This site asks a binder to grip a surface with little exposed hydrophobic bulk to offer. It lies on a bacterial GST N-terminal domain-containing protein, where a helix bearing glutamates, a serine and a leucine ends in glycines beside a pair of strands. Much of what an antibody Fv can reach here is backbone or small side chains, so it must fit closely while satisfying the polar groups it buries.

Target sequence: MSMLTLYVKTGCPYCAKVLAAVEELGLTIEEKNIADDAVAEELISLGGKRQVPYLVDSERSVAMYESDDIVDYLREHYGTNPMETEGETKPAHNGEEL

Starting Fv: VH: QVQLQESGPGLVKPSETLSLTCTVSGFSSSFFVSHWVRQAPGKGLEWLGVIIPGIMTVYNTPFTSRLTISVDTSKNQFSLKLSSVTAADTAVYYCARRDKAFSDHWGQGTLVTVSS VL: EIVLTQSPDFQSVTPKEKVTITCRASQSVRSSLHWYQQKPDQSPKLLIKHASELMSGIPSRFSGSGSGTDFTLTINSLEAEDAATYYCQQEKNFRWTFGQGTKLEIK

The two are predicted to dock like this:
């Protein structure tokens, strides 16, 4: 059960950057589009700005603006790490195979 | 016009549970972010926690073992329970709500005294 | 754990003078720093959101500046009604931290 929500706007290149990282990491994320006024109001209530992308991670009680910060956060907490994972993973295999 | 009002006993005995309710009126939105804050006499503001219904509840770290914040949407109320109180928990307790315009709405505050 | 340190703790000021209150965060809060005014026996009142955005109905003599870790609240021409305690507040990850407060008195 993913507790990840991303506030987005259609056509936003910074939102697309985050969604590409989500897909790369194999994560499930709920997208909320601020074209819906109720969603835009929700975003402002949570983060204080009418700005996208905005991530909410309910499991870790974390939220943030800024697409680069969001991508870094997702990779740090949900990414595969070769040193932490003993099994075979394509992006996170041992360094000898690169 | 959104209004918040704290209610509950003004006097609580040591070791018992402090219990307060914040009643919200003039409310037109189903989405809200609700906080509890307290202020000991002559002291600064201390954040206790937040509830975002359906999403999360976050407690200030010193209170995680003693504090419960909950909501009753059918009554437009959110509540605070603080167990095992001591004299150090004597304070004015405020409920506060952040709405869609990033507007703050605070209750008037209610003094809770912890005394034998 | 973000700590906000205000300066000064107390200031006695003549009307019409400029007042500056600072707030230093122990780590960056970017622009998520707000200023509150609290008069005796009253609830806190939000003056400025996001470091510099004046709330509706707040006199233009109030202004805020800063980002990251260093923030300033300025009252350009102090009026008697401005006697109060002022708090900075941050809300990173929905957690609120308040500074210890700055009490302003009018001479």
């Amino acid at each position: 059960m993913s507790m990840l929500t991303l506030y987005v706007k259609t056509g936003c290149p910074y939102c697309a950057k985050v969604l590409a990282a989500v897909e790369e990491l194999g994560l499930t994320i709920e997208e909320k589009n601020i074209a819906d006024d109720a969603v835009a109001e929700e975003l402002i209530s949570l983060g204080g700005k009418r700005q996208v992308p905005y991530l909410v991670d309910s499991e870790r009680s974390v939220a943030m603006y800024e697409s680069d910060d969001i991508v870094d956060y997702l990779r740090e907490h949900y990414g595969t790490n070769p040193m932490e994972t003993e099994g075979e993973t394509k992006p996170a295999h041992n360094g000898e195979e690169l | 016009q959104v209004q918040l009002q704290e209610s509950g006993p003004g006097l609580v005995k040591p070791s018992e549970t402090l219990s307060l309710t914040c009643t919200v009126s003039g409310f037109s939105s189903s989405f809200f972010v609700s906080h509890w804050v307290r202020q000991a006499p002559g002291k600064g503001l201390e954040w206790l926690g937040v509830i975002i219904p359906g999403i999360m509840t976050v407690y200030n770290t010193p209170f995680t073992s003693r504090l419960t914040i909950s909501v009753d949407t059918s009554k437009n109320q959110f509540s605070l329970k603080l167990s095992s109180v001591t004299a150090a928990d004597t304070a004015v307790y405020y409920c506060a709500r952040r709405d869609k315009a990033f507007s703050d709405h605070w209750g008037q505050g209610t003094l809770v005294t912890v005394s034998s | 754990e973000i700590v906000l340190t205000q300066s000064p703790d107390f200031q006695s000021v003549t009307p019409k003078e400029k007042v500056t209150i600072t707030c230093r965060a122990s780590q960056s809060v970017r622009s998520s720093l707000h200023w509150y005014q609290q008069k005796p026996d009253q609830s806190p009142k939000l003056l400025i959101k996001h470091a510099s955005e004046l709330m509706s109905g707040i006199p233009s003599r109030f202004s805020g500046s800063g980002s990251g870790t260093d923030f300033t609240l300025t009252i350009n021409s102090l009026e008697a009604e401005d006697a109060a305690t002022y708090y900075c507040q941050q809300e990173k990850n929905f957690r609120w931290t308040f500074g210890q407060g700055t009490k302003l008195e009018i001479k």

All structures and effects on binding described here are a prediction model's presumably reasonable guesses, not measurements. H: and L: mark the binder's heavy and light chains, and target residues have no prefix. Numbering is sequential along each chain.

In the starting design, H:F31, H:V33, H:I52 and L:F94 gather around S45 and L46 of the helix. H:K100 forms a salt bridge with E41, H:F102 and L:H50 cover loop residue G48, and L:N93 hydrogen-bonds to the strand backbone at A63. Each step is compared with the incumbent, the best design so far.

## Step 1: H:F31A and H:I55R

Together, H:F31A in CDR-H1 and H:I55R in CDR-H2 reduce predicted binding. The phenylalanine lies against E42, S45 and L46, whereas alanine only grazes S45. The arginine, replacing a loosely engaged isoleucine, gains hydrogen bonds to T5 and Y7 and salt bridges to E30 and E42, but approaches the like charge of K32. Lost packing or repulsion could outweigh these gains, and the starting design stays.

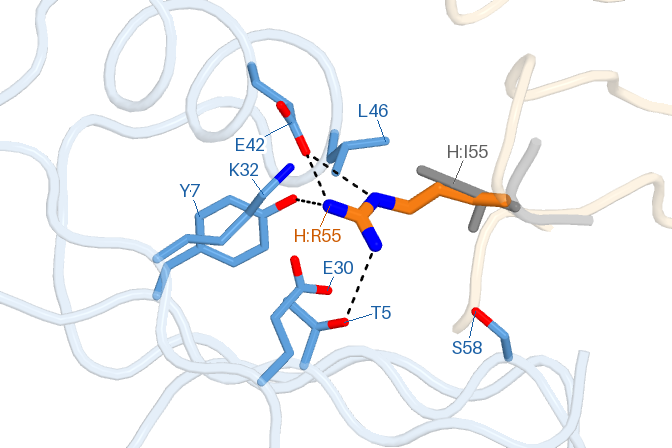
H:I55R with the old side chain in gray, the new one in orange, and target residues including T5, Y7, E30, K32 and E42 in blue. Each close-up shows one of several predicted models, with close polar atoms joined by dashes; the text goes by what most predictions agree on, which may be fewer bonds.

## Step 2: H:S34G

H:S34G in CDR-H1 is predicted to boost binding and is carried forward. Neither residue keeps a contact with the target, so the contacts do not explain the gain. Glycine may let the loop settle differently.

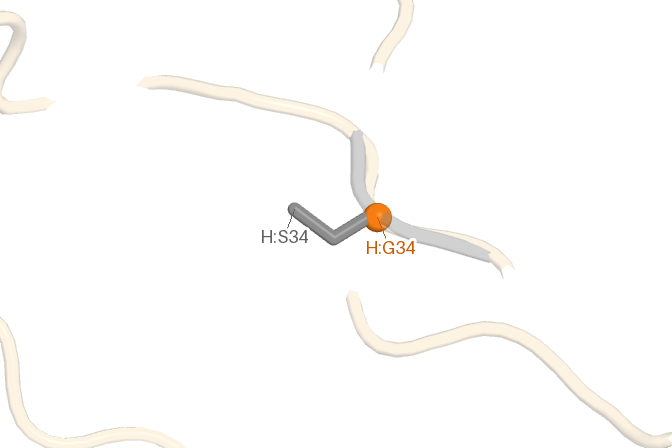
H:S34G, with the old binder laid onto the new pose and no target residue near enough to draw.

## Step 3: L:K92L

With L:K92L in CDR-L3, predicted affinity decreases, and the incumbent stands. A positive charge gives way to a hydrophobic side chain, but neither engages the target consistently, leaving the cause unclear.

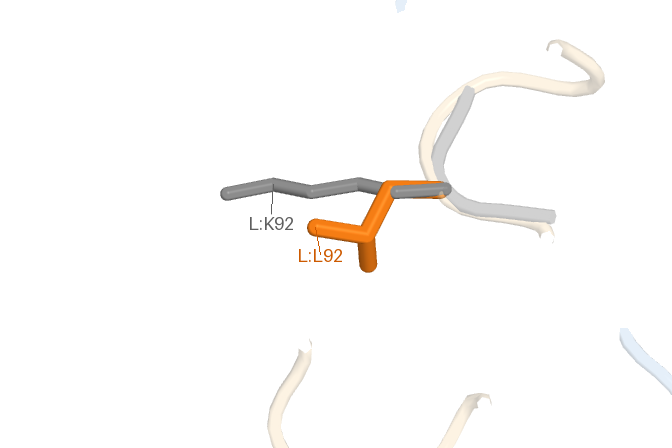
L:K92L, with no target residue close enough to show.

## Step 4: H:D99L

H:D99L in CDR-H3 is predicted to diminish binding and is set aside. The aspartate's backbone hydrogen-bonds to S45, while leucine makes only a glancing contact there. Because the bond comes from the main chain, the side chain probably matters by shaping the loop.

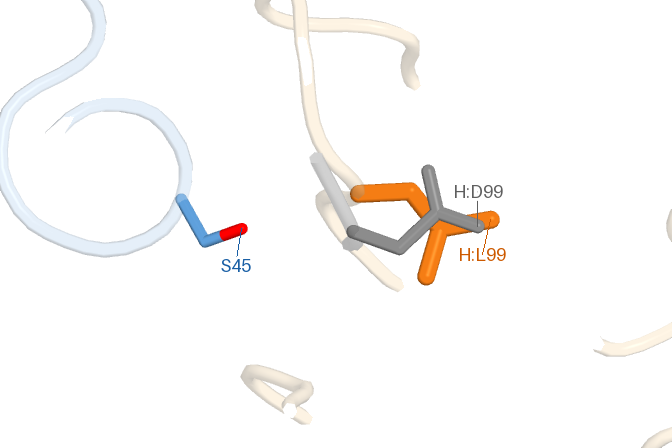
H:D99L beside target S45.

## Step 5: H:F31Y and L:S31G

Predicted binding is greatly reduced when H:F31Y is combined with L:S31G in CDR-L1, and neither is kept. In the incumbent, H:F31 rests on the helix and L:S31 just brushes K49. The variant cannot be placed reliably on the target, so the cost of an added hydroxyl cannot be separated from that of a more flexible light-chain loop.

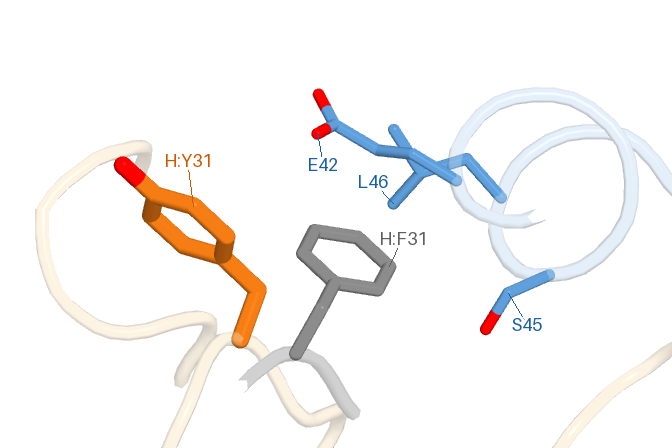
H:F31Y with target E42, S45 and L46.

## Step 6: H:F31H

H:F31H alone sharply decreases predicted affinity, so phenylalanine stays. Histidine retains the contact with E42 but loses S45 and L46, and new packing by H:I55 on L46 and H:M56 on S58 does not compensate. The smaller, more polar ring seems a poor cover for this part of the helix.

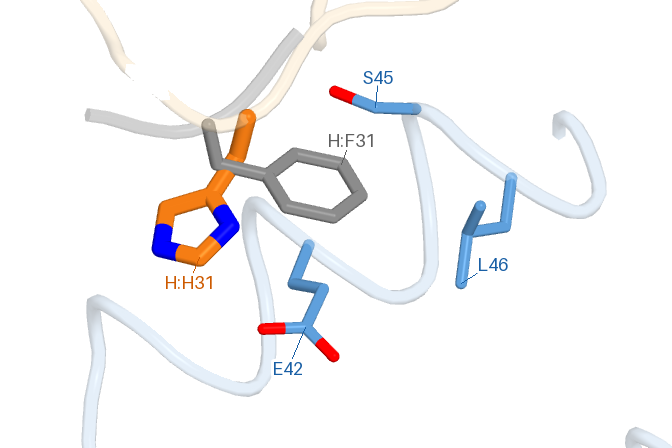
H:F31H with target E42, S45 and L46.

## Step 7: L:H50F

Predicted binding is improved by L:H50F in CDR-L2, which joins the incumbent. Both rings sit against G48, so the contact partner is unchanged. Glycine leaves its backbone exposed, and a flat, nonpolar phenyl ring may cover it at a lower desolvation cost than histidine does.

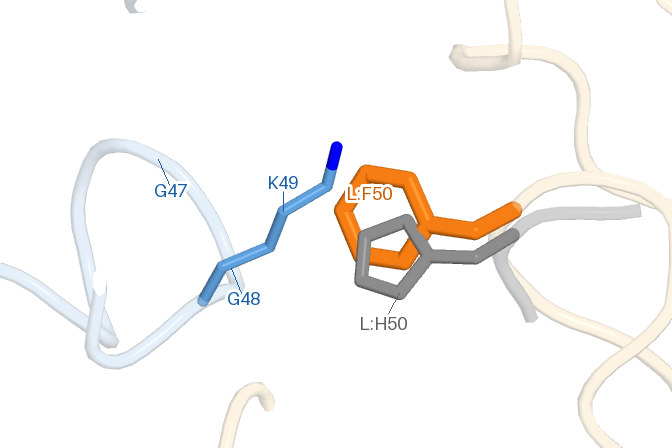
L:H50F with target G47, G48 and K49.

## Step 8: H:F31L

H:F31L is predicted to diminish binding greatly and is dropped. Leucine still reaches E42 and L46, and H:I55 also comes against L46, but position 31 no longer covers S45. Taken with the histidine result, this suggests that the position needs the breadth of a phenyl ring as well as hydrophobicity.

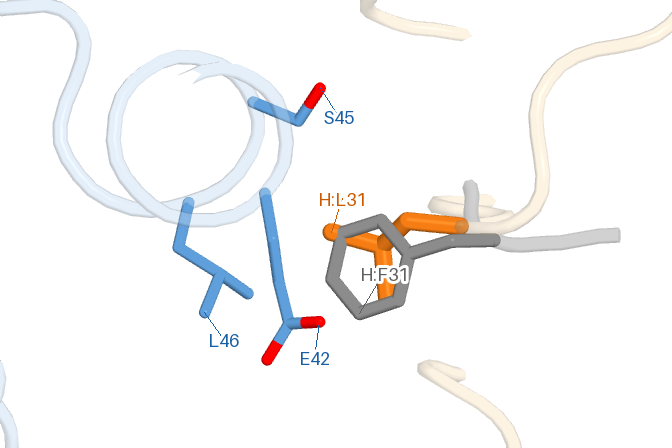
H:F31L with target E42, S45 and L46.

## Step 9: H:V58H

Predicted affinity decreases steeply with H:V58H in CDR-H2, and valine is retained. Valine hardly reaches loop residue S61, whereas histidine presses against it and forms a hydrogen bond. These added contacts do not account for the loss. Crowding or the burial of a polar ring may cost more than the bond returns.

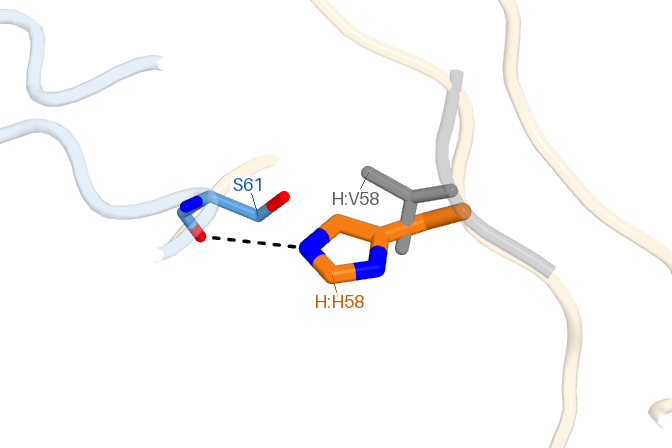
H:V58H beside target S61.

## Step 10: H:S103V and L:K92L

Pairing H:S103V in CDR-H3 with L:K92L increases predicted affinity, and both are carried forward. Neither position has a lasting target contact before or after. Nearby, however, H:R98 now lies against S45 and hydrogen-bonds to its backbone, and H:F102 extends its contact to L46, which suggests a better-seated CDR-H3. L:K92L alone reduces predicted binding in step 3, but that is on an earlier incumbent, and H:S103V is not tested alone. The gain could come from the valine or depend on the combination.

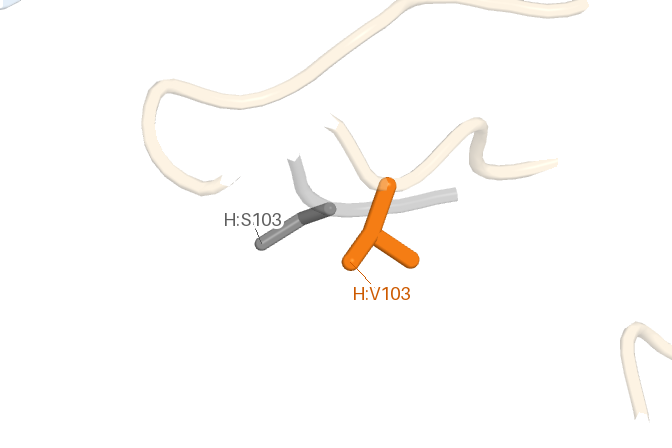
H:S103V, with no target residue within drawing range.

## Step 11: H:M56S

H:M56S in CDR-H2 reduces predicted binding and is not adopted. Serine replaces methionine's packing against S61 with a hydrogen bond. H:I55 gains contact with L46 and L:F94 with V56, but H:R98 and H:F102 both let go of S45. The shorter side chain may allow the Fv to shift at the expense of its hold on the helix.

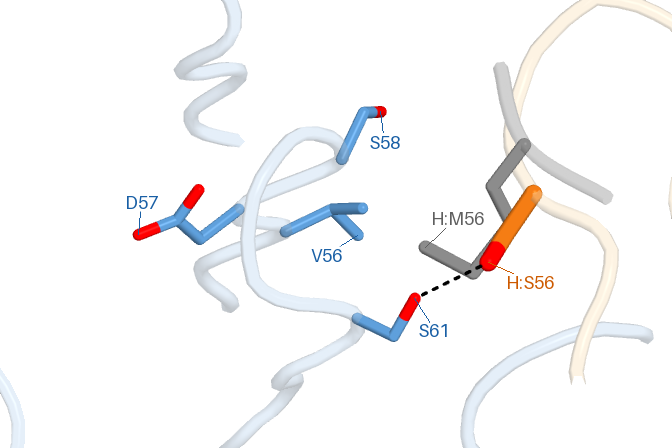
H:M56S with target V56, D57, S58 and S61.

## Step 12: H:M56Y and L:N93P

H:M56Y with L:N93P in CDR-L3 brings a large decrease in predicted affinity, leaving the incumbent in place. Beforehand, H:M56 meets S61, while L:N93 rests on V62 and bonds to the A63 backbone. The variant has no dependable modelled arrangement. Proline lacks asparagine's hydrogen-bonding groups and tyrosine is bulkier than methionine, so either could be responsible.

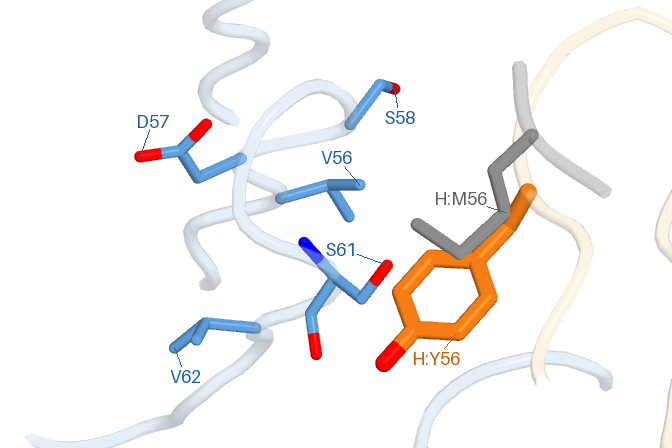
H:M56Y with target V56, D57, S58, S61 and V62.

## Step 13: H:R98Q and H:D99N

The CDR-H3 mutations H:R98Q and H:D99N are predicted to diminish binding severely, and both are discarded. Glutamine still hydrogen-bonds to S45 and also reaches the L46 backbone, but asparagine loses the main-chain bond to S45. The H:K100 salt bridge to E41 and a backbone bond from H:I55 to S58 disappear too, despite extra packing by H:M56 and H:V58. Neutralizing these adjacent charges may reshape the loop, though their separate roles are unresolved.

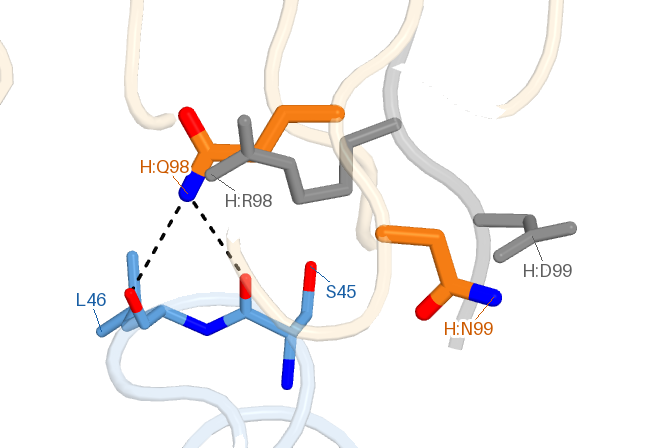
H:R98Q and H:D99N with target S45 and L46.

## Step 14: H:F31Y and H:F102S

Predicted binding is much reduced by H:F31Y together with H:F102S in CDR-H3, so the incumbent holds. Tyrosine keeps only E42 of the phenylalanine's partners. Serine bonds to the G48 backbone but gives up a ring that spans S45 through G48, and H:R98 and H:D99 lose their hydrogen bonds to S45. Both mutations plausibly loosen the cover over the helix end, and neither can be blamed alone.

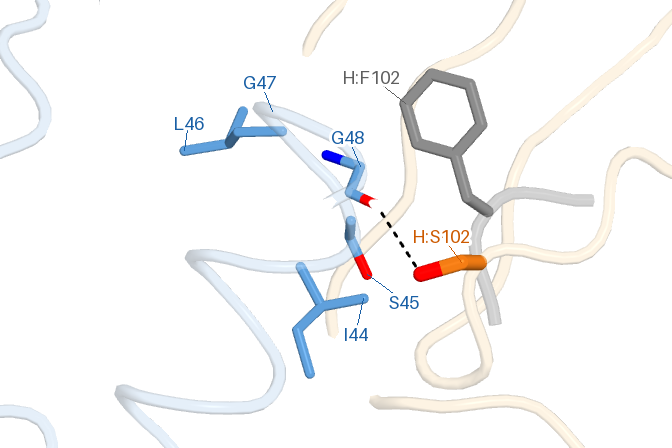
H:F102S with target I44, S45, L46, G47 and G48.

## Step 15: H:R98G

With H:R98G, predicted affinity decreases sharply, and arginine is kept. Its side chain lies along S45 and bonds to that residue's backbone, whereas the glycine variant yields no trustworthy placement. Removing those contacts and making CDR-H3 more flexible could both contribute.

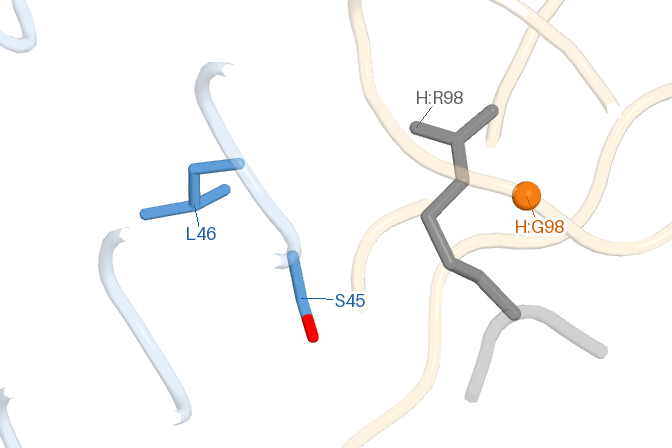
H:R98G with target S45 and L46.

## The resulting design

The best design overall is that of step 10, carrying H:S34G, H:S103V, L:H50F and L:K92L. Its predicted binding is greatly improved over the start, and its interface is modelled with confidence.

Final Fv: VH: QVQLQESGPGLVKPSETLSLTCTVSGFSSSFFVGHWVRQAPGKGLEWLGVIIPGIMTVYNTPFTSRLTISVDTSKNQFSLKLSSVTAADTAVYYCARRDKAFVDHWGQGTLVTVSS VL: EIVLTQSPDFQSVTPKEKVTITCRASQSVRSSLHWYQQKPDQSPKLLIKFASELMSGIPSRFSGSGSGTDFTLTINSLEAEDAATYYCQQELNFRWTFGQGTKLEIK

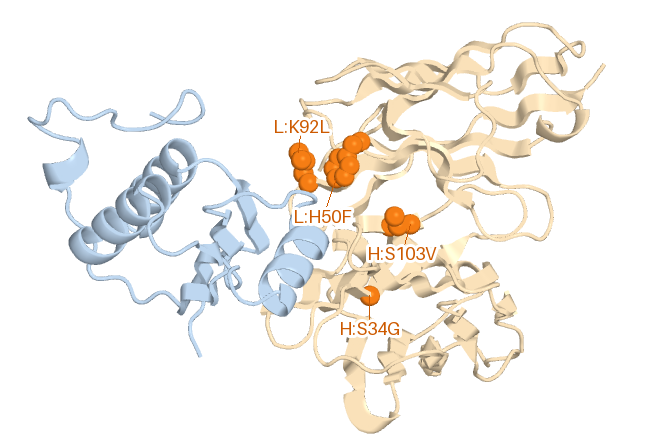
The whole final complex, with the target in pale blue, the binder in pale orange, and side chains that differ from the start as orange spheres.

## What the predictions favor

The predictions favor phenyl rings around the end of the helix: H:F31 across E42, S45 and L46, H:F102 from S45 to G48, and L:F50 over G48. The evidence is strongest at H:F31, where neither histidine nor leucine substitutes. H:I52 and L:F94 complete the nonpolar cover of L46, although neither is varied.

Polar contacts lean heavily on backbone atoms. H:R98 and the H:D99 main chain hold S45, L:N93 bonds to A63, and the H:I55 main chain bonds to S58, while H:K100 supplies a positive partner for E41. Near S61, the nonpolar H:M56 and H:V58 are preferred. Away from direct contact, the predictions favor H:G34, and H:V103 together with L:L92.

They argue against shrinking the phenyl rings or making them polar, stripping the charged side chains from H:R98 and H:D99, and giving up a close nonpolar fit for an extra hydrogen bond at the rim.